# A nanobody against UPF0235 protein KJ975_01490

The starting design is a nanobody (VHH) for which modelling finds no reliable placement on its target, UPF0235 protein KJ975_01490 from a Myxococcota bacterium. Every structure and outcome here comes from computational prediction, and none from experiment.

Target: MWYAATEGSLTLEIKVFPKSPHSRLGPVDGGRLQVRIHAAPEDGAANAAVVALLARAFGVHQRAVTILLGQTSRMKSVRITGSSVDPAFFEEGFIDVKSK

Starting design: QVQLVESGGGLVQAGGSLKVSCAASGRTTSLIVMAWFRQAPGKEREFVSGILFQELSLYADSVKGRFTISRDNTKNTVSLQMDSLKPEDTAVYYCAATDPFIKRWSLASKYQYWGQGTQVTVSS

The predicted pose of the binder on its target:
């Protein structure tokens, strides 16, 4: 299971693919949601992009998204609070994220 | 409490383009997911595309790269731009929406609200 739900909170297991040409979420592979971001893997930039992307996907403010583990790893555990989005939405394949 | 009305269907030649639209009225501010399904005669209704909020979209493999879903919450509309149309795209296209939390985009039984459908016919 790539996520765990408690009242008002989700903990996600993700794998980050930096330097991707498009922002995408999914599929789930190896027990982790694949998260593709344009940002380089360098400190802070990738993490900020992950937080921003997940906040948009789950309809919450960025402050509701916290990287719990893996700050310097492509494999991260992330907490999201206050979302009504079912994580199962991201299991059916690639979810394209509208570029800005 | 929500009504969905599709428009824009018609007859088009293969390789052509068509845009279908769905207008939502009533209590629309809580709609989380909006989607297009289609059904050809003698076939089961199938998922075409869905949109979460205005930014996240999913497409069936058969339409990926040819169809584009968009949503305008200020006009309460969802649209499907269909390019490079093929005869196998011929179907009645249904707009669907839901305000409850759902687990899968592709499951028609999870959508609370449905339009009447609009016919799209692609001739060869």
């Amino acid at each position: 299971m790539w996520y765990a739900a408690t009242e008002g909170s989700l903990t996600l297991e993700i794998k980050v693919f930096p330097k991707s040409p498009h922002s995408r979420l999914g599929p789930v592979d190896g027990g982790r949601l694949q998260v593709r971001i344009h940002a380089a893997p360098e400190d802070g930039a990738a993490n900020a992009a992950v937080v921003a992307l997940l906040a948009r996907a789950f309809g919450v403010h960025q402050r509701a998204v916290t990287i719990l583990l893996g700050q310097t790893s492509r494999m991260k555990s992330v907490r999201i609070t206050g979302s009504s989005v079912d994580p199962a939405f991201f299991e059916e394949g690639f979810i394209d994220v509208k570029s800005k | 409490q929500v009504q969905l009305v599709e428009s824009g269907g018609g007859l088009v030649q293969a390789g052509g383009s068509l845009k279908v639209s769905c207008a939502a009225s009533g209590r629309t501010t809580s709609l989380i997911v909006m989607a297009w399904f289609r059904q050809a005669p003698g076939k089961e209704r199938e998922f075409v595309s869905g949109i979460l909020f205005q930014e996240l979209s999913l497409y069936a493999d058969s339409v990926k790269g040819r169809f584009t879903i968009s949503r305008d919450n200020t006009k309460n509309t969802v649209s499907l731009q269909m390019d490079s149309l093929k005869p196998e795209d011929t179907a009645v296209y249904y707009c669907a929406a839901t305000d409850p939390f759902i687990k899968r985009w592709s499951l028609a039984s999870k959508y609370q609200y449905w339009g009447q459908g609009t016919q799209v016919t692609v001739s060869s």

Residues are numbered sequentially along each chain, without an antibody numbering scheme. All substitutions are in the nanobody, and each design is built on and compared with the baseline, the best design so far.

## Side chains in CDR2 and CDR3

Problem: L58, in CDR2, has no defined contacts in the unplaced starting design. What does L58F do?

Solution: Predicted affinity rises sharply, and this design becomes the baseline. The new ring packs against target F89 and I95, probably covering this hydrophobic patch better than leucine can.

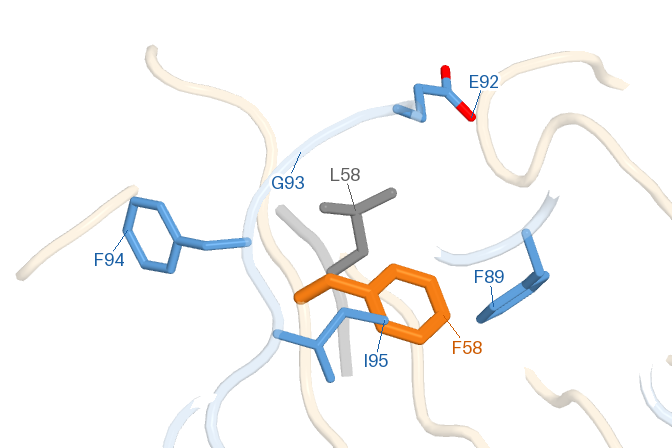
L58F with target F89, E92, G93, F94 and I95, showing the old side chain in gray, the new one in orange and target residues in blue. Dashes in these pictures mark polar contacts in a single prediction; the discussion ignores those that don't recur across predictions.

Problem: S106, in CDR3, hydrogen-bonds to target E92 through both backbone and side chain. How does S106T fare?

Solution: Predicted affinity falls steeply, so serine stays. The design has no dependable pose. Threonine keeps a hydroxyl, but its extra methyl may disturb the bonding geometry.

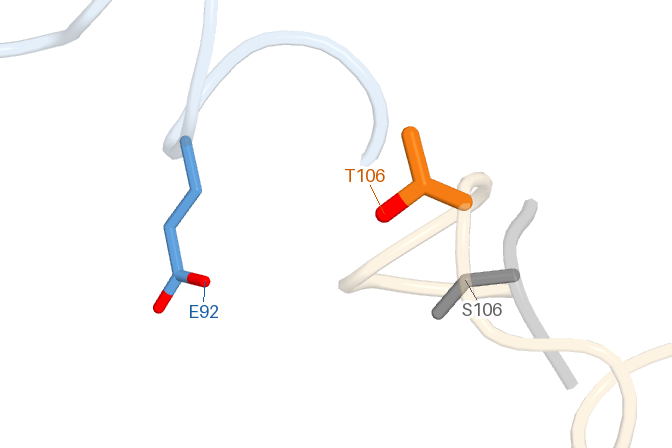
S106T with target E92.

Problem: E55, in CDR2, packs against target R56 and K98, with a salt bridge to the first and a backbone hydrogen bond to the second. What follows from E55D?

Solution: Predicted affinity holds steady, and the baseline stands. Aspartate keeps only the salt bridge, suggesting that the other contacts add little here.

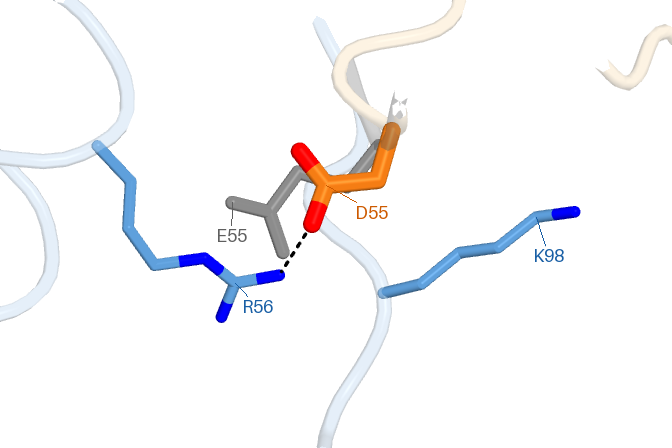
E55D with target R56 and K98.

Problem: R104, in CDR3, forms a salt bridge with target E92. What happens with R104K?

Solution: There is no real change in predicted affinity, and arginine is retained. Lysine only grazes E92, so this bridge seems dispensable.

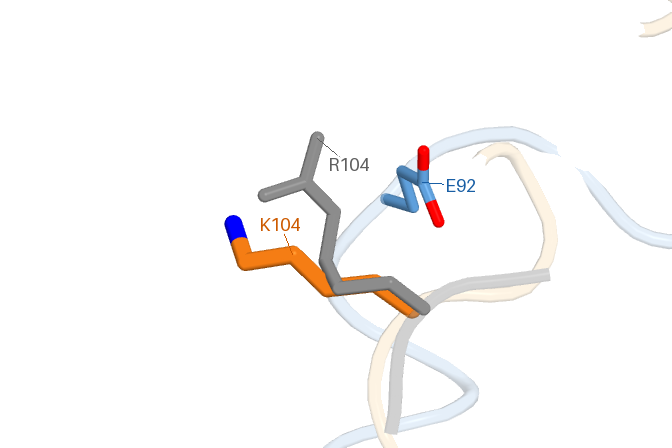
R104K with target E92.

## Along CDR2

Problem: F53 rests against target G59 and V85. What is the effect of F53L?

Solution: A large fall in predicted affinity leaves the baseline in place. The nanobody is no longer placed reliably. The flat ring may fit this surface, or support the loop, in a way leucine cannot.

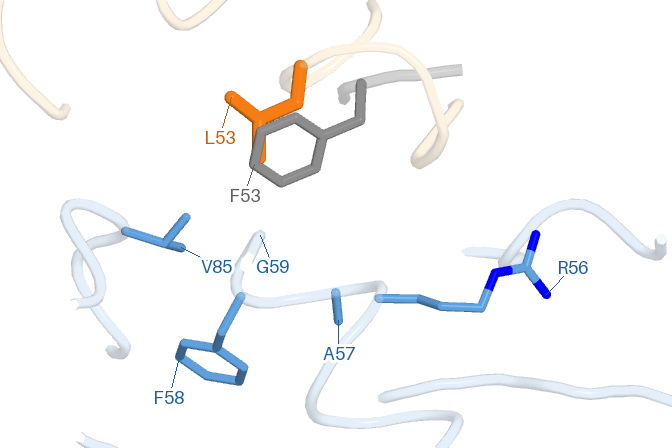
F53L with target R56, A57, F58, G59 and V85.

Problem: S57 makes a backbone-to-backbone hydrogen bond with target D96. How does S57G compare?

Solution: Predicted affinity falls, and glycine is dropped. It hardly reaches target I95 and D96. Binder E55 also loses its backbone bond to target K98, and binder L56 its packing on I95. Glycine's flexibility probably loosens the whole segment.

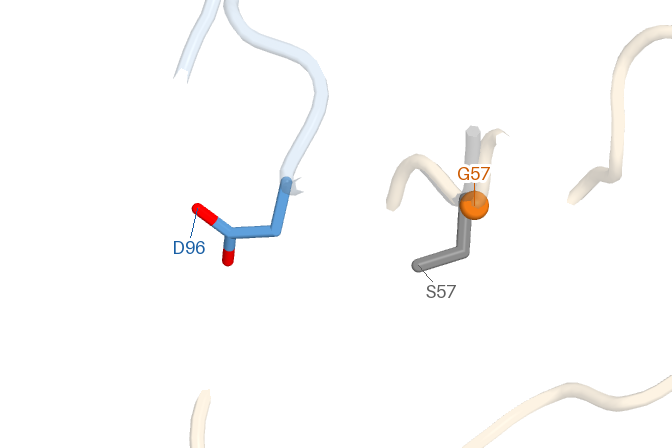
S57G with target D96.

Problem: L52 packs against F89 and F90 in a target helix. What does L52W bring?

Solution: Predicted affinity falls a long way, so leucine remains. No convincing pose emerges, perhaps because the indole is too large for the space beside those rings.

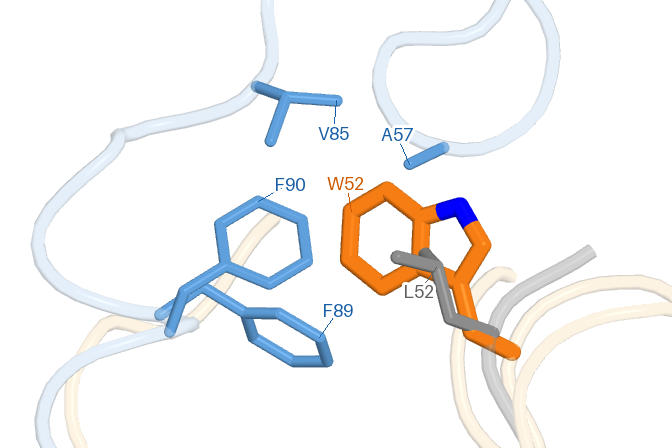
L52W with target A57, V85, F89 and F90.

Problem: S57 bonds to the backbone of target D96. What about S57Q?

Solution: Predicted affinity is about level, and the baseline is unchanged. The backbone bond survives, although binder K103 loses contact with target A88. Position 57 appears to need a steady backbone more than a particular side chain.

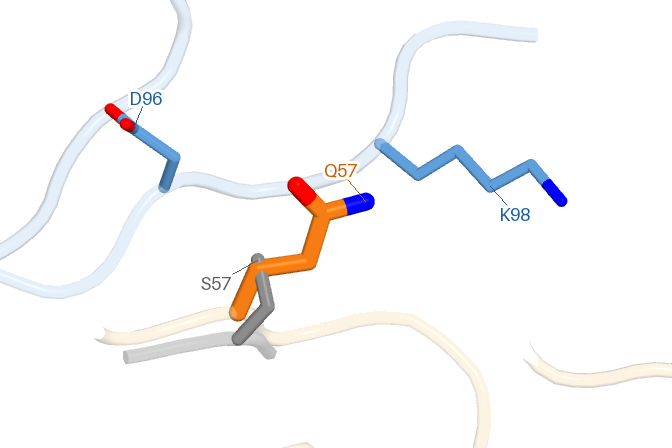
S57Q with target D96 and K98.

## Around target F89 and I95

Problem: L52 contacts target F89 and F90, while F101, in CDR3, contacts target S84. How do L52T and F101W fare together?

Solution: Predicted affinity rises, and both enter the baseline. T52 keeps the F89 contact, W101 lies against target V85, D86 and F89, and binder L56 gains target F90. Binder V33 loses F89, and binder F53 loses its packing on target G59 and V85. The smaller threonine may make room for the larger indole, but neither substitution can be credited separately.

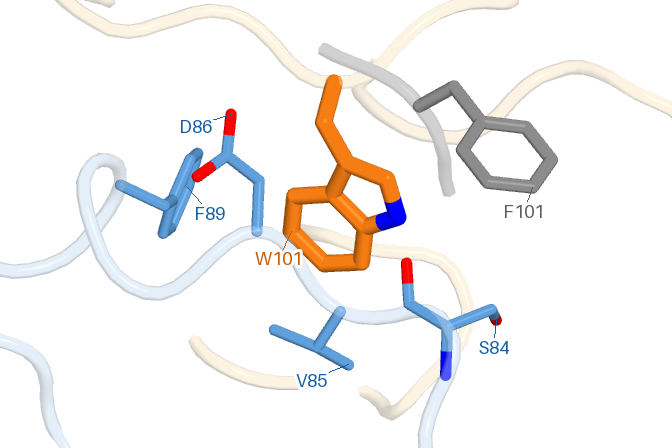
F101W with target S84, V85, D86 and F89.

Problem: L56, in CDR2, nestles among target A57, F90, I95 and V97. What does L56F do?

Solution: Predicted affinity falls heavily, and the substitution is discarded. The ring touches target R56, A57 and I95 but misses F90 and V97, so it is probably too bulky or rigid for the pocket. Binder V33 regains target F89 and binder E55 forms a salt bridge with target K100, without offsetting the loss.

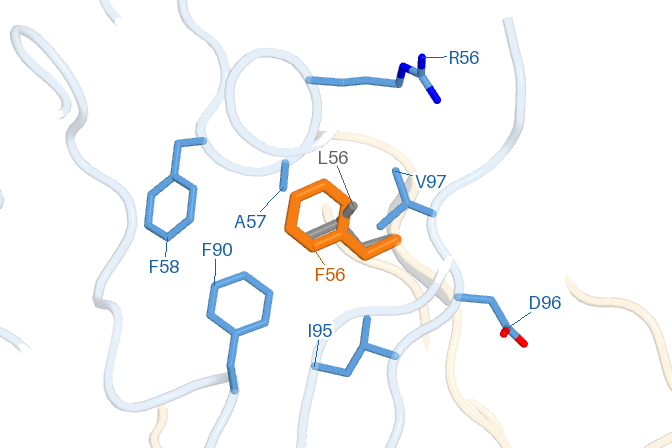
L56F with target R56, A57, F90, I95 and V97.

Problem: L56 occupies that pocket, S57 bonds to target D96, and K103, in CDR3, packs on target A88 and forms a salt bridge with target E91. What comes of combining L56M, S57T and K103R?

Solution: The result is a rise in predicted affinity, and all three are carried forward. Each keeps its predecessor's contacts, which therefore do not explain the gain. Flexible methionine might fit more snugly, or threonine steady the backbone, but the contributions cannot be separated.

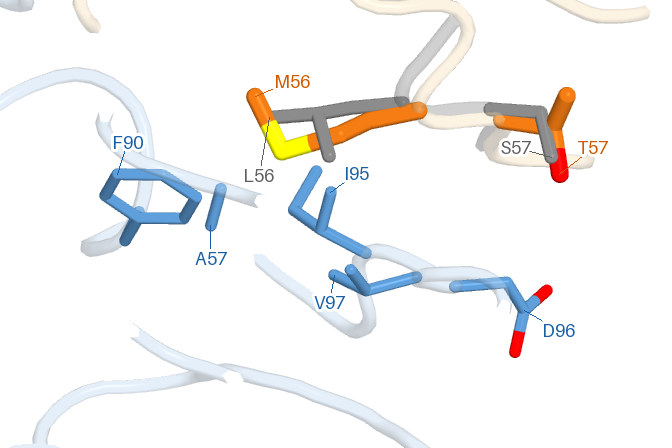
L56M and S57T with target A57, F90, I95, D96 and V97.

Problem: Binder F58 packs on target F89 and I95, and binder S106 hydrogen-bonds to target E92. How does F58Y with S106V compare?

Solution: Predicted affinity falls sharply, and neither is kept. The pose becomes uncertain. Valine lacks a hydroxyl and branches like the threonine tried earlier, so it could account for the fall, leaving tyrosine's effect unknown.

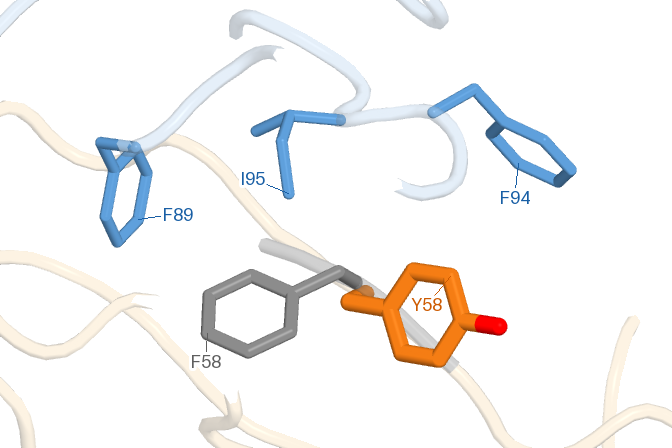
F58Y with target F89, F94 and I95.

## CDR3 and neighboring positions

Problem: S106 holds target E92 through backbone and side chain. What happens with S106A alone?

Solution: The fall in predicted affinity is large, and serine stays. Alanine makes no lasting target contact. Binder W101, R103 and W105 also lose, respectively, their packing on target D86, salt bridge to E91 and backbone bond to E92. Taken with threonine and valine, this suggests that the position needs a hydroxyl on a small, unbranched side chain.

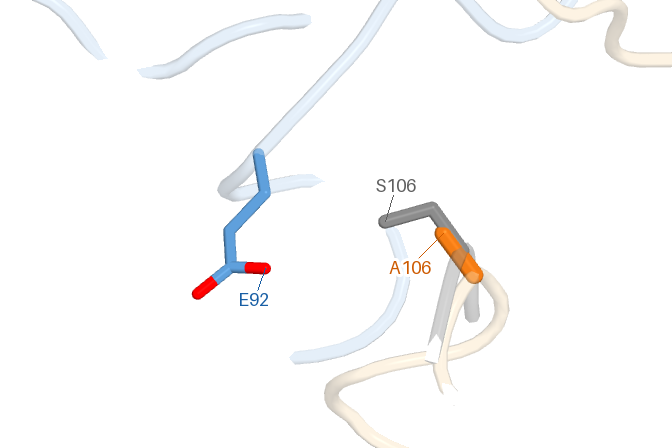
S106A with target E92.

Problem: W105 packs against target F89, E92, G93 and I95. Its side chain hydrogen-bonds to the F89 backbone, and its backbone to E92. What does W105N do?

Solution: Predicted affinity falls far below the baseline, which keeps tryptophan. The model finds no trustworthy pose. Asparagine can donate a hydrogen bond but presumably cannot replace the indole's reach and broad surface.

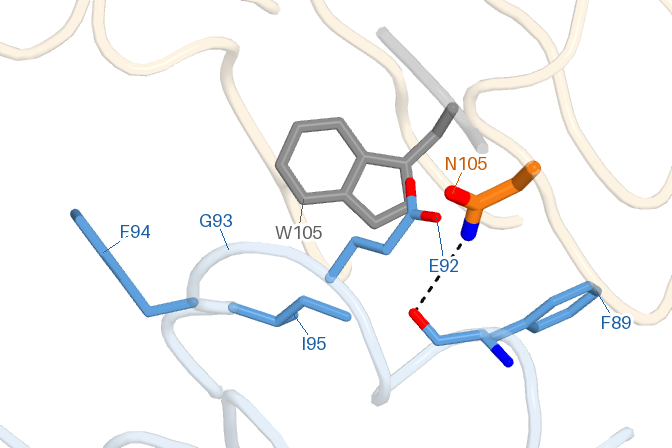
W105N with target F89, E92, G93, F94 and I95.

Problem: P100, in CDR3, has no consistent contact with the target. What is the effect of P100G?

Solution: Predicted affinity rises, making this the new baseline. Glycine has no consistent contact either, so contacts offer no explanation. Removing proline's backbone constraint may let neighboring W101 settle more comfortably.

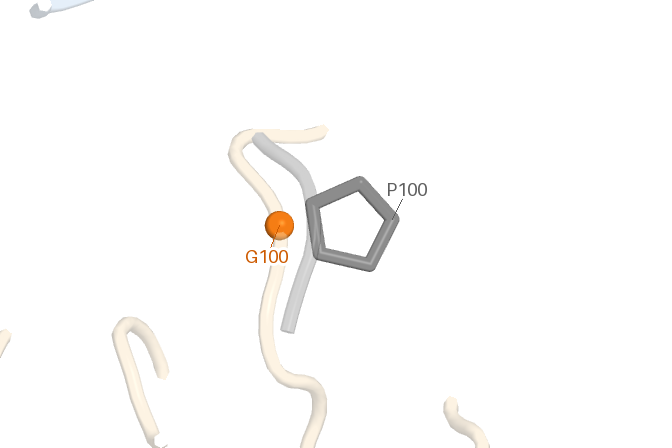
P100G, with no target residue near enough to be drawn.

Problem: In the current baseline, R104 only brushes target E92. How does R104L fare?

Solution: Predicted affinity stays much the same, and the baseline is kept. Leucine also just skims E92, while binder R103 loses its salt bridge to target E91. Neither that bridge nor the charge at 104 seems decisive.

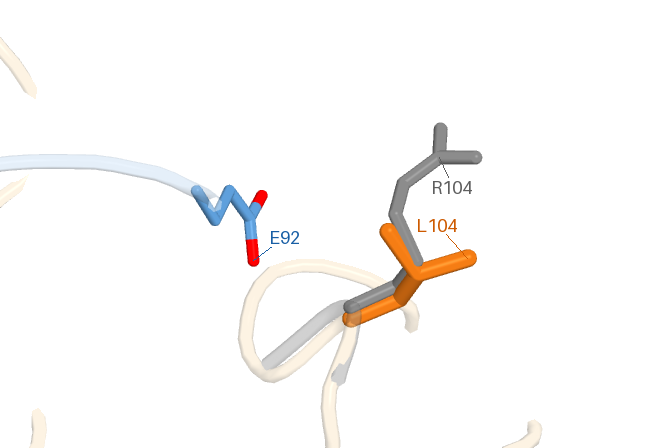
R104L with target E92.

Problem: Q54, in CDR2, lightly touches target R56 through G59, and V85. What follows from Q54R?

Solution: Predicted affinity is essentially unchanged, so glutamine remains. Arginine packs against target G59, apparently too peripheral a contact to matter.

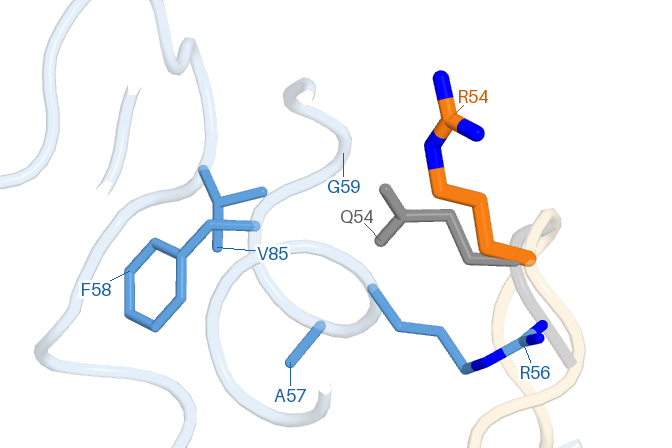
Q54R with target R56, A57, F58, G59 and V85.

## The whole interface

The best design overall carries L52T, L56M, S57T, L58F, P100G, F101W and K103R. Its modelled interface is confident, and its predicted affinity is far above that of the start.

Final design: QVQLVESGGGLVQAGGSLKVSCAASGRTTSLIVMAWFRQAPGKEREFVSGITFQEMTFYADSVKGRFTISRDNTKNTVSLQMDSLKPEDTAVYYCAATDGWIRRWSLASKYQYWGQGTQVTVSS

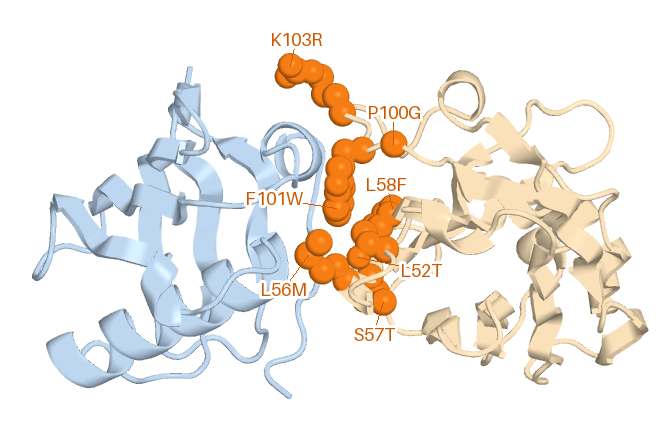
The final complex, with the target in pale blue, the binder in pale orange and side chains that differ from the start as orange spheres.

The predictions favor a binder that covers the hydrophobic surface around target F89, F90 and I95. In CDR2, that means phenylalanine at 58, methionine or leucine at 56, and a modestly sized residue at 52, with a steady backbone at 57 to pair with target D96. In CDR3, they favor tryptophan at 105 and serine at 106 to hold target E92, along with glycine at 100. Tryptophan at 101 is favored in combination with threonine at 52. Arginine at 103 contacts target A88 and E91, though its salt bridge appears optional, and positions 54, 55 and 104 tolerate the substitutions tried.

The predictions disfavor tryptophan at 52, phenylalanine at 56, glycine at 57, asparagine at 105 and every replacement tried for S106. Leucine at 53 is also disfavored, although it is tested only while F53 still packs against the target.